# Fitting an antibody to the helix and strand of LAMTOR5

How does an antibody grip a surface where oily side chains sit right beside charged ones? That was the problem posed by this site on the Ragulator complex protein LAMTOR5 from Ciona. A helix presented alanine, proline and methionine next to glutamate and lysine, with a largely nonpolar strand alongside. A binder had to cover the former without stranding the charges away from water.

The target was: METALQEKLKQAIQKPNVSGVICSDMHGLCLGCKGDVSKKLAGPMAAMCEEANKVRVPNSERLLAIAIEAYGSNTDAKTLLVNQTDQVCTGIIKDVRD

The starting antibody Fv was: VH: EVQLVQSGPELKKPGASVKVSCKASGYTFTYYVINWVRQAPGQGLEWMGWIFPFLGTPTYADDFKGRFVFSLDTSVSTAYLQISSLKAEDTAVYYCERGFAFDNWGQGTLVTVSS VL: DIQVTQSPSSLSASVGDRVTITCITSTDIGYYLNWYQQKPGKVPKLLISGASNLEPGVPSRFSGSGSGTDFTLTISSLQPEDVATYYCLQPLRLPVTFGQGTKVEIK

Predicted starting complex, target first:
């Protein structure tokens, strides 16, 4: 049923330095995730997309990526990239290395 | 209704420290970044950085790396700005603000540093 | 860093005049520029988002235009309650940067 979403998540996780991916609806319901990411991020991610919509041109198909550095672990620095397409929010966790 | 309520004005001497609070209500505190913005008397607005309560991590603008520390107490939905080794040029109104659109501001906290 | 250069730094105009404020950015930011009004002793208030989107409750005499690097805020007929300092802001890339501000006064 969600084969197309699972394929897109699988493709996204295979990109360089991507350690996690997550999708949610505009209400913060997790639609799927892969890799090193918490489903609990779905709420904050939907909120980020809502905020980003306040700054874009109406009817624009422009994608807005939000980069937030995360240093909560001594192991890795990470960046969260959040984007919205239609009614789906997508979060990508990238490792920040050398 | 989204509200950010800041602590009252502070009068400090050079070399002291100050801690400004910003209590949030009307939304899920961990979902939104909290920005800190400085406005010196008669001057423009200057972004100091932000803190993301979901992750607990701050990001500072270059000019604010050092004496400025952002922190949180999520149990009371409150963000804090601490300024150490206060200088006269730290005299300003300090605003907290929620989110990336800069449309939800606290009322500001005047910090005056005077000998 | 994206530099945001706002002009003029101040202006004085009569009630009913058309007022134009410009912001120029050091790099192409698409439409990601907001305009704020700050009245004396008050917090900044969002007027225009995404270069041209008028916020609810903002009088229609305010309008925004531009894209890329050149942006304009226009007040078509200045009113006494429009005395304020106006700022542009780019929220697209860190560090978030404000223009220097434009102080608008009535003659």
């Amino acid at each position: 049923m969600e084969t197309a979403l699972q394929e897109k998540l699988k493709q996204a996780i295979q990109k360089p330095n991507v350690s996690g991916v997550i999708c949610s609806d505009m209400h913060g319901l997790c639609l799927g995730c892969k890799g090193d990411v918490s489903k609990k991020l779905a709420g904050p991610m939907a909120a980020m997309c809502e905020e980003a919509n306040k700054v874009r041109v109406p009817n624009s198909e422009r994608l807005l990526a939000i980069a937030i550095e995360a240093y909560g672990s001594n192991t890795d620095a990470k960046t969260l990239l959040v984007n919205q397409t239609d009614q789906v929010c997508t979060g990508i966790i990238k490792d920040v290395r050398d | 209704e989204v509200q950010l309520v800041q602590s009252g004005p502070e009068l400090k001497k050079p070399g002291a420290s100050v801690k400004v609070s910003c209590k949030a209500s009307g939304y899920t505190f961990t979902y939104y970044v909290i920005n800190w913005v400085r406005q010196a008397p008669g001057q423009g607005l200057e972004w100091m950085g932000w803190i993301f309560p979901f992750l607990g991590t701050p990001t500072y603008a270059d000019d604010f790396k050092g004496r400025f520390v952002f922190s949180l107490d999520t149990s009371v939905s409150t963000a804090y700005l601490q300024i150490s080794s206060l200088k006269a040029e730290d005299t300003a109104v300090y605003y907290c603000e929620r989110g990336f659109a800069f449309d939800n501001w606290g009322q500001g906290t005047l910090v005056t540093v005077s000998s | 860093d994206i530099q945001v250069t706002q002009s003029p730094s101040s202006l004085s105009a009569s009630v009913g005049d058309r007022v134009t404020i410009t912001c120029i950015t050091s790099t192409d930011i698409g439409y990601y520029l907001n305009w704020y009004q700050q009245k004396p002793g008050k917090v900044p208030k969002l007027l225009i988002s995404g270069a041209s989107n008028l916020e609810p409750g903002v009088p229609s005499r305010f309008s925004g235009s531009g894209s890329g690097t050149d942006f304009t805020l226009t007040i078509s007929s200045l009113q006494p309650e429009d005395v304020a300092t106006y700022y542009c802001l780019q929220p697209l890339r860190l560090p978030v940067t404000f223009g220097q501000g434009t102080k608008v006064e009535i003659k």

All structures and binding outcomes here were computed, not measured. Numbering runs sequentially along each chain. Antibody residues are marked VH or VL, and unmarked residues belong to the target. Each trial was compared with its parent, the best design up to then.

## The VH loops over the helix and strand

Trial 1 combined VH Y32K and VH T57N. The tyrosine had rested against A47 and E51, while the threonine had hydrogen-bonded to the E69 backbone and touched A70 and Y71. The variant ranked worse. It could not be placed reliably, so either lost side chain might have mattered.

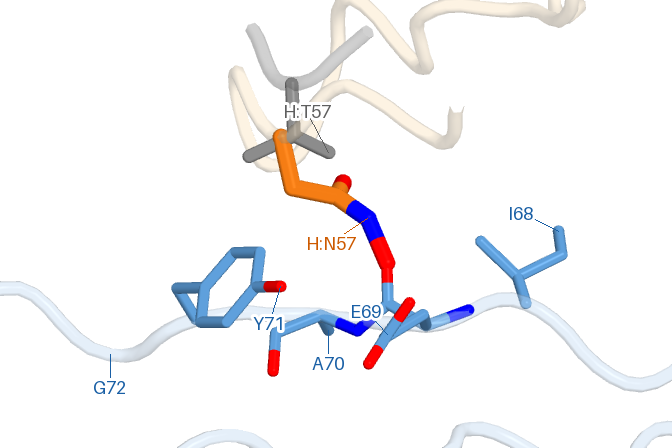
VH T57N near target E69, A70 and Y71, with the old side chain gray, the new one orange and target residues blue. Here and below, any dashes link polar atoms that lie close in one sampled model; a bond that most other predictions lack is treated as absent in the text.

Trial 2 made the replacement VH F54W, at a ring that lay against K40, L41 and P44. This was predicted to weaken binding. No dependable pose emerged; perhaps the larger indole did not fit there.

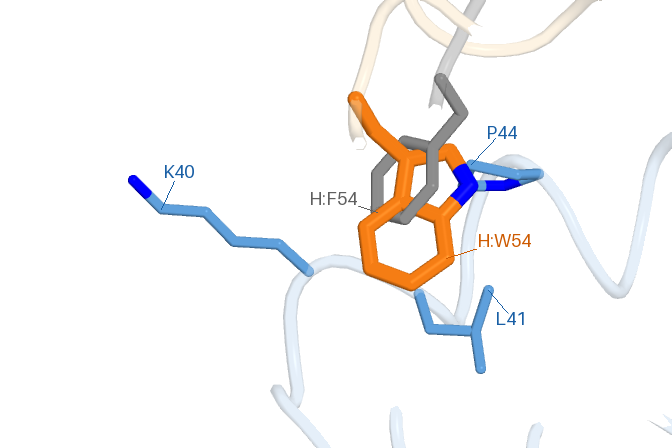
VH F54W with target K40, L41 and P44.

Trial 3 brought together VH F100G, VL Y31Q and VL L92F. The old residues had, respectively, contacted M48, E51 and I66, leaned on V57, and grazed L64. The result ranked far worse, and its placement was uncertain. Stripping a large nonpolar side chain from the middle of the interface was a plausible cause, though it was not tested alone.

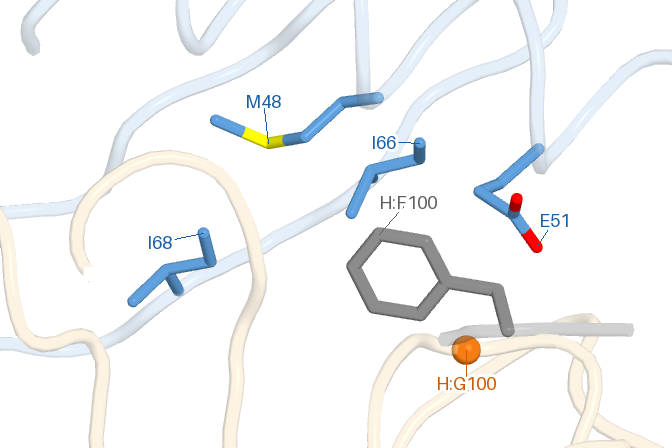
VH F100G with target M48, E51, I66 and I68.

In trial 4, VH L55F replaced a leucine that only brushed I68 and A70. Predicted binding strengthened, and this became the parent. The phenylalanine reached L41, A70 and L80, probably covering a nonpolar patch that leucine had left exposed.

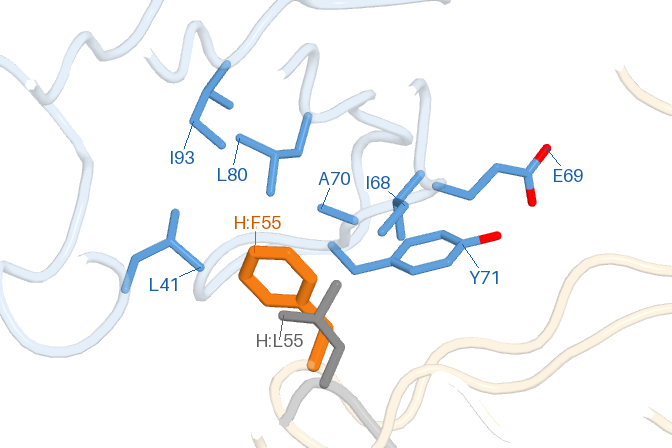
VH L55F among target L41, I68, A70 and L80.

Trial 5 paired VH Y31F with VH Y32W. The first tyrosine had covered G43, P44 and A47, and the second A47 and E51. This pair ranked far worse, with no trustworthy pose. A lost hydroxyl or added bulk could have been responsible; simply staying aromatic was not enough.

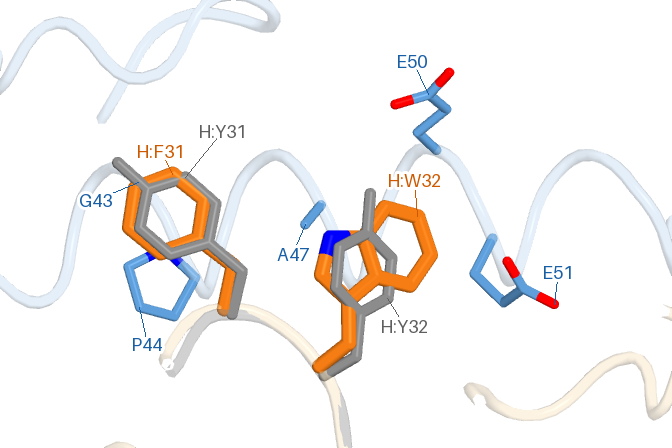
VH Y31F and VH Y32W beside target G43, P44, A47 and E51.

Trial 6 returned to the ring over K40, L41 and P44 with VH F54I. Binding was predicted to weaken. Isoleucine kept only L41, and a new hydrogen bond from VH Y32 to E50 did not compensate. Together with the tryptophan result, this suggested that shape mattered here as well as oiliness.

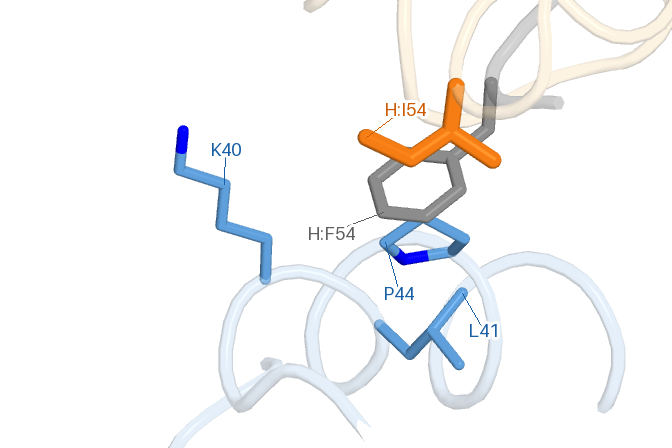
VH F54I with target K40, L41 and P44.

Trial 7 tried VH Y31W and VH Y32R, replacing the tyrosines along the helix from G43 to E51. The ranking hardly moved, and the parent stayed. Both new residues kept the old contacts, and the arginine added salt bridges to E50 and E51. Exposed ion pairs often repay little more than the cost of shedding water, which may explain the tie.

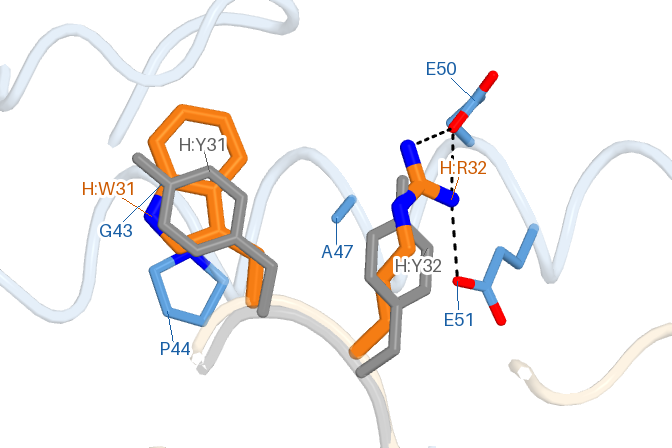
VH Y31W and VH Y32R near target P44, A47, E50 and E51.

## CDR-H2 and the VL side

Trial 8 made three replacements: VH F52M, VL Y32T and VL L94N. The phenylalanine had contacted M48 and I68, the tyrosine had touched V55, and the leucine had skimmed A67. The combination ranked better and was carried forward whole. Methionine kept both partners, threonine met R56, and asparagine found no lasting partner. Meanwhile VH W50 gained I68, and VL L92 gained V55 and L64. Smaller side chains may have let these neighbours settle closer, but no single replacement could be credited.

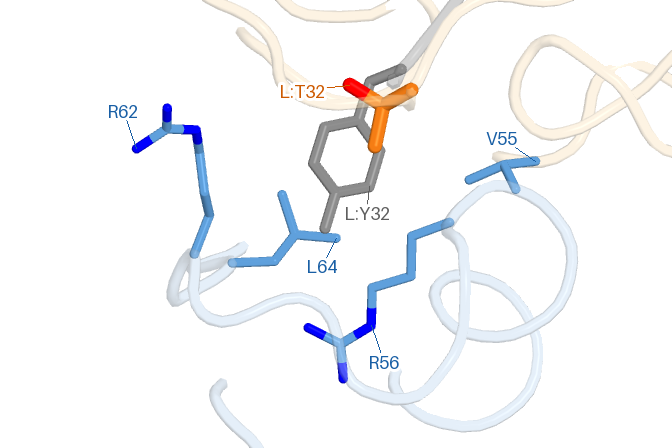
VL Y32T near target V55, R56, R62 and L64.

## CDR-H3 and its neighbours

Trial 9 introduced VH G99K, where glycine had made only glancing contact with E51. The design ranked far worse. Despite that nearby negative charge, the lysine held no stable contact. The pose shifted, parting VH Y32 from E51 and VH A101 from K54. The loop probably needed glycine's small size or backbone freedom.

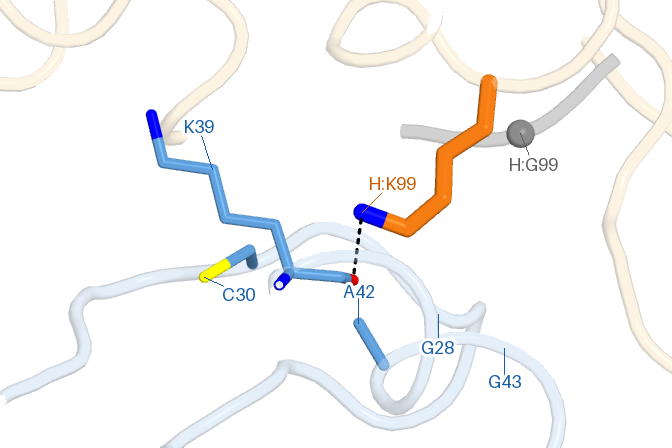
VH G99K, with the old binder laid onto the new pose and target G28, C30, K39, A42 and G43 drawn.

In trial 10, VH F100Y added a hydroxyl to the ring that contacted M48, I66 and I68. Predicted binding was essentially unchanged, so the parent remained. Tyrosine touched M48 and E51 and kept the backbone hydrogen bond to E51, but left both isoleucines. Gains elsewhere, including a hydrogen bond from VL T32 to the R56 backbone, may have balanced the lost packing.

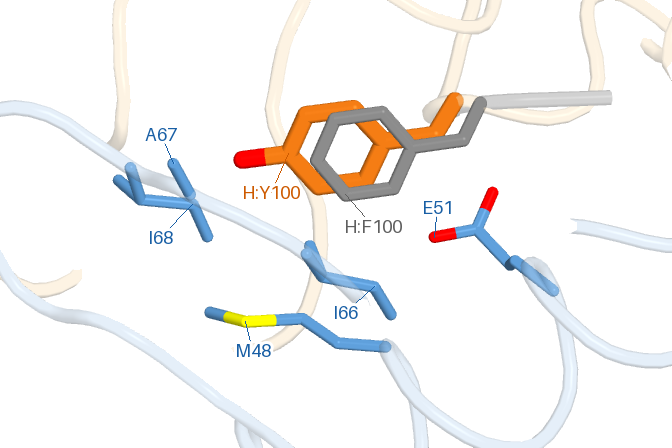
VH F100Y with target M48, E51, I66 and I68.

Trial 11 combined VH Y32K, VH V33E and VH F100Y. The old residues had lain against A47 and E51, at the fringe of I68, and against M48, I66 and I68, respectively. Binding was predicted to weaken greatly, and the pose was unresolved. Since VH F100Y alone had been neutral, suspicion fell on the new charges: a glutamate near nonpolar I68, and a lysine already seen in trial 1.

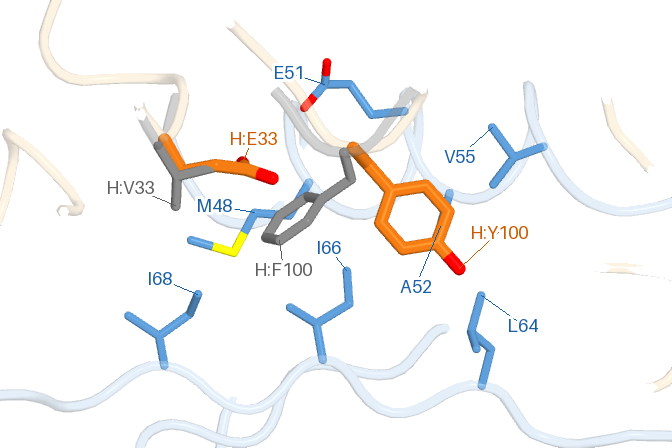
VH F100Y and VH V33E, laid onto the earlier design's pose near target M48, E51, I66 and I68.

Trial 12 joined VH G99K, at the glycine bordering E51, with VL L92R, at a leucine nestled against A52, V55 and L64. It ranked far worse and could not be positioned reliably. Arginine seemed ill suited to those nonpolar partners, but the lysine alone had already been very costly.

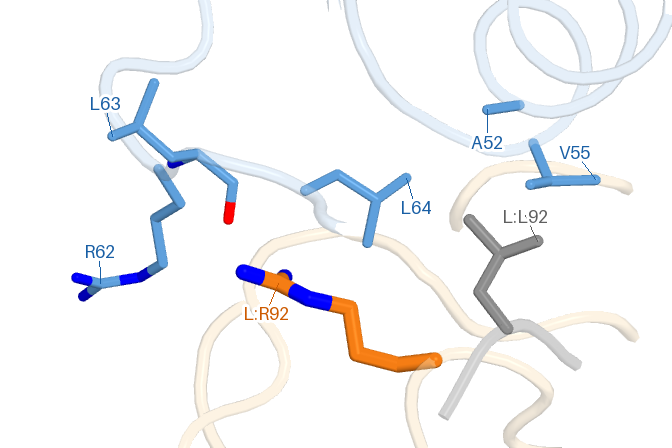
VL L92R, laid onto the earlier design's pose beside target A52, V55 and L64.

Trial 13 paired VH F100L with VL I29G. The phenylalanine had contacted M48, I66 and I68, while the isoleucine had no persistent target partner. The pair was predicted to strengthen binding and became the parent. Leucine touched M48, E51 and I66 and preserved the backbone hydrogen bond to E51. The glycine stayed clear of the target, but VL T32 now bonded to the V55 backbone, and VL Y31 traded V57 for R62. A better leucine fit, a relaxed VL loop, or both could have contributed.

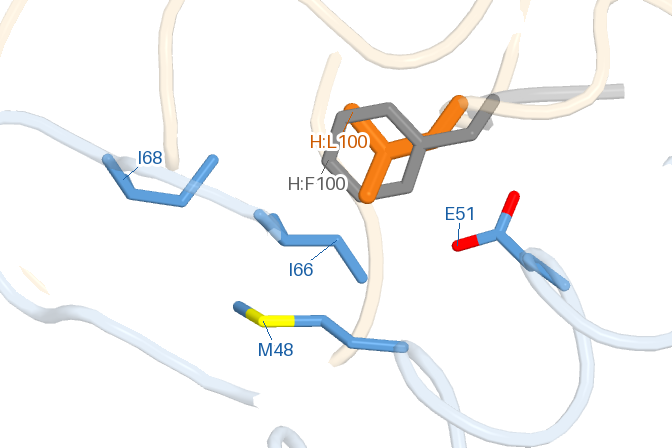
VH F100L with target M48, E51, I66 and I68.

## The rim and centre of the site

Trial 14 tested VH F54Y, again at the ring against K40, L41 and P44. It ranked level with the parent, which was retained. Tyrosine preserved those contacts and added a hydrogen bond to the L41 backbone. The six-membered ring seemed to be what counted, with the new bond perhaps just replacing one to water.

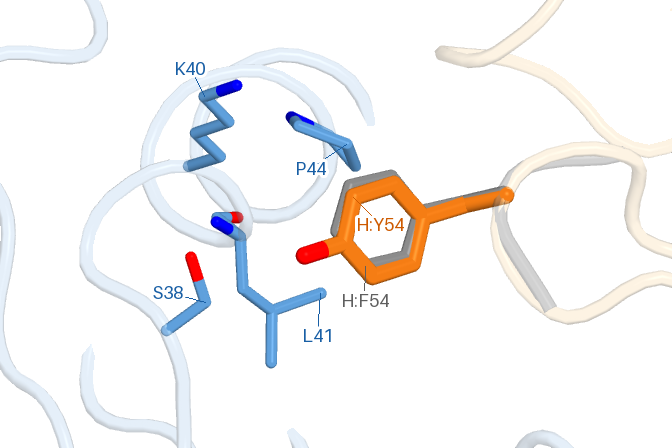
VH F54Y near target S38, K40, L41 and P44.

In trial 15, VL Y31D replaced the tyrosine resting on R62. Predicted binding held about steady, and the replacement was not kept. Aspartate touched V57 and S60, bonding backbone to backbone with V57 and also hydrogen-bonding to S60, while VL T32 lost its bond to V55. This loop edge apparently accepted different contacts of similar worth.

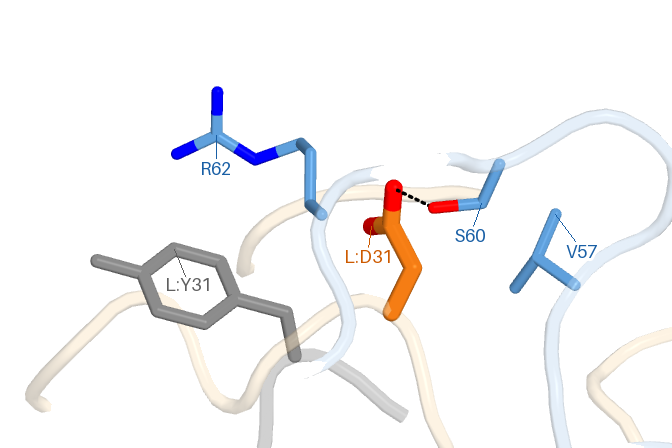
VL Y31D with target V57, S60 and R62.

Trial 16 combined VH G99N and VH L100G. The glycine had sat just within reach of E51, and the leucine against M48, E51 and I66. The variant ranked far worse, without a credible pose. Both replacements echoed earlier setbacks, one filling the glycine's space and the other removing a central side chain, so their effects could not be separated.

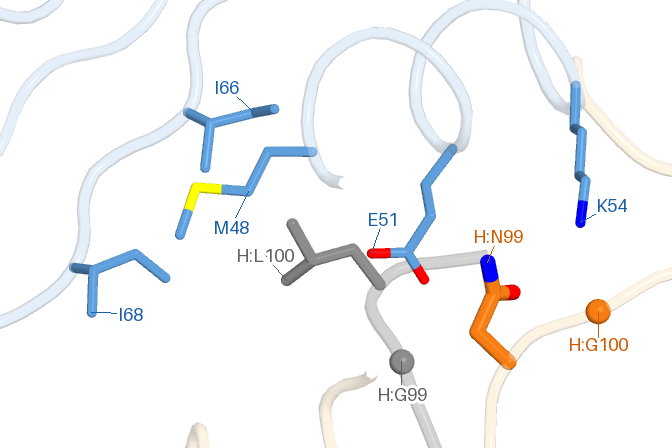
VH G99N and VH L100G, laid onto the earlier design's pose near target M48, E51 and I66.

## What the target asked of a binder

The best design came from trial 13. It carried VH F52M, L55F and F100L together with VL I29G, Y32T and L94N, ranked far better than the start, and had a confidently predicted interface.

Its sequence was: VH: EVQLVQSGPELKKPGASVKVSCKASGYTFTYYVINWVRQAPGQGLEWMGWIMPFFGTPTYADDFKGRFVFSLDTSVSTAYLQISSLKAEDTAVYYCERGLAFDNWGQGTLVTVSS VL: DIQVTQSPSSLSASVGDRVTITCITSTDGGYTLNWYQQKPGKVPKLLISGASNLEPGVPSRFSGSGSGTDFTLTISSLQPEDVATYYCLQPLRNPVTFGQGTKVEIK

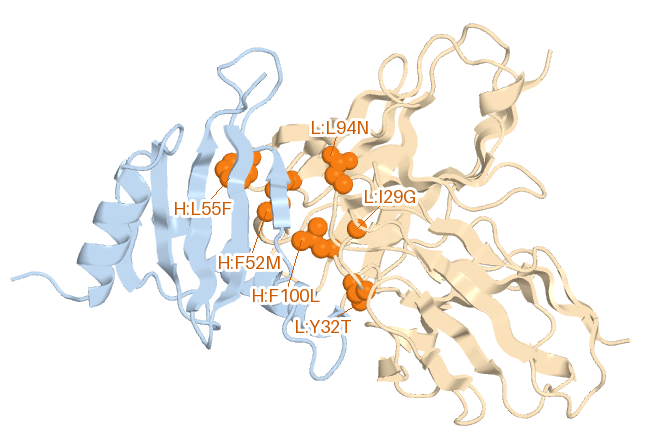
The final complex, with the target pale blue, the binder pale orange and side chains that differ from the start as orange spheres.

The predictions favored well-fitted nonpolar cover. VH W50, M52 and L100 covered the patch formed by M48, I66 and I68, and VL L92 met A52, V55 and L64. VH position 54 did best with phenylalanine or tyrosine over K40, L41 and P44. Phenylalanine at VH 55, reaching L41, A70 and L80, was the only gain traced to one replacement.

VH Y31 and Y32 lined the helix, where tryptophan and arginine together served about as well. Polar contacts framed this core: VH T57 and T59 bonded to E69, the VH L100 backbone to E51, VH D103 to K54, and VL S49 and T32 to the backbones of K54 and V55. Extra hydrogen bonds or salt bridges at the rim brought no clear predicted gain on their own.

The predictions argued against tryptophan or isoleucine at VH 54 and against displacing VH G99. Less certainly, because these came only in combinations, they disfavored glycine at VH 100, lysine or tryptophan at VH 32, and new charges facing the nonpolar patches.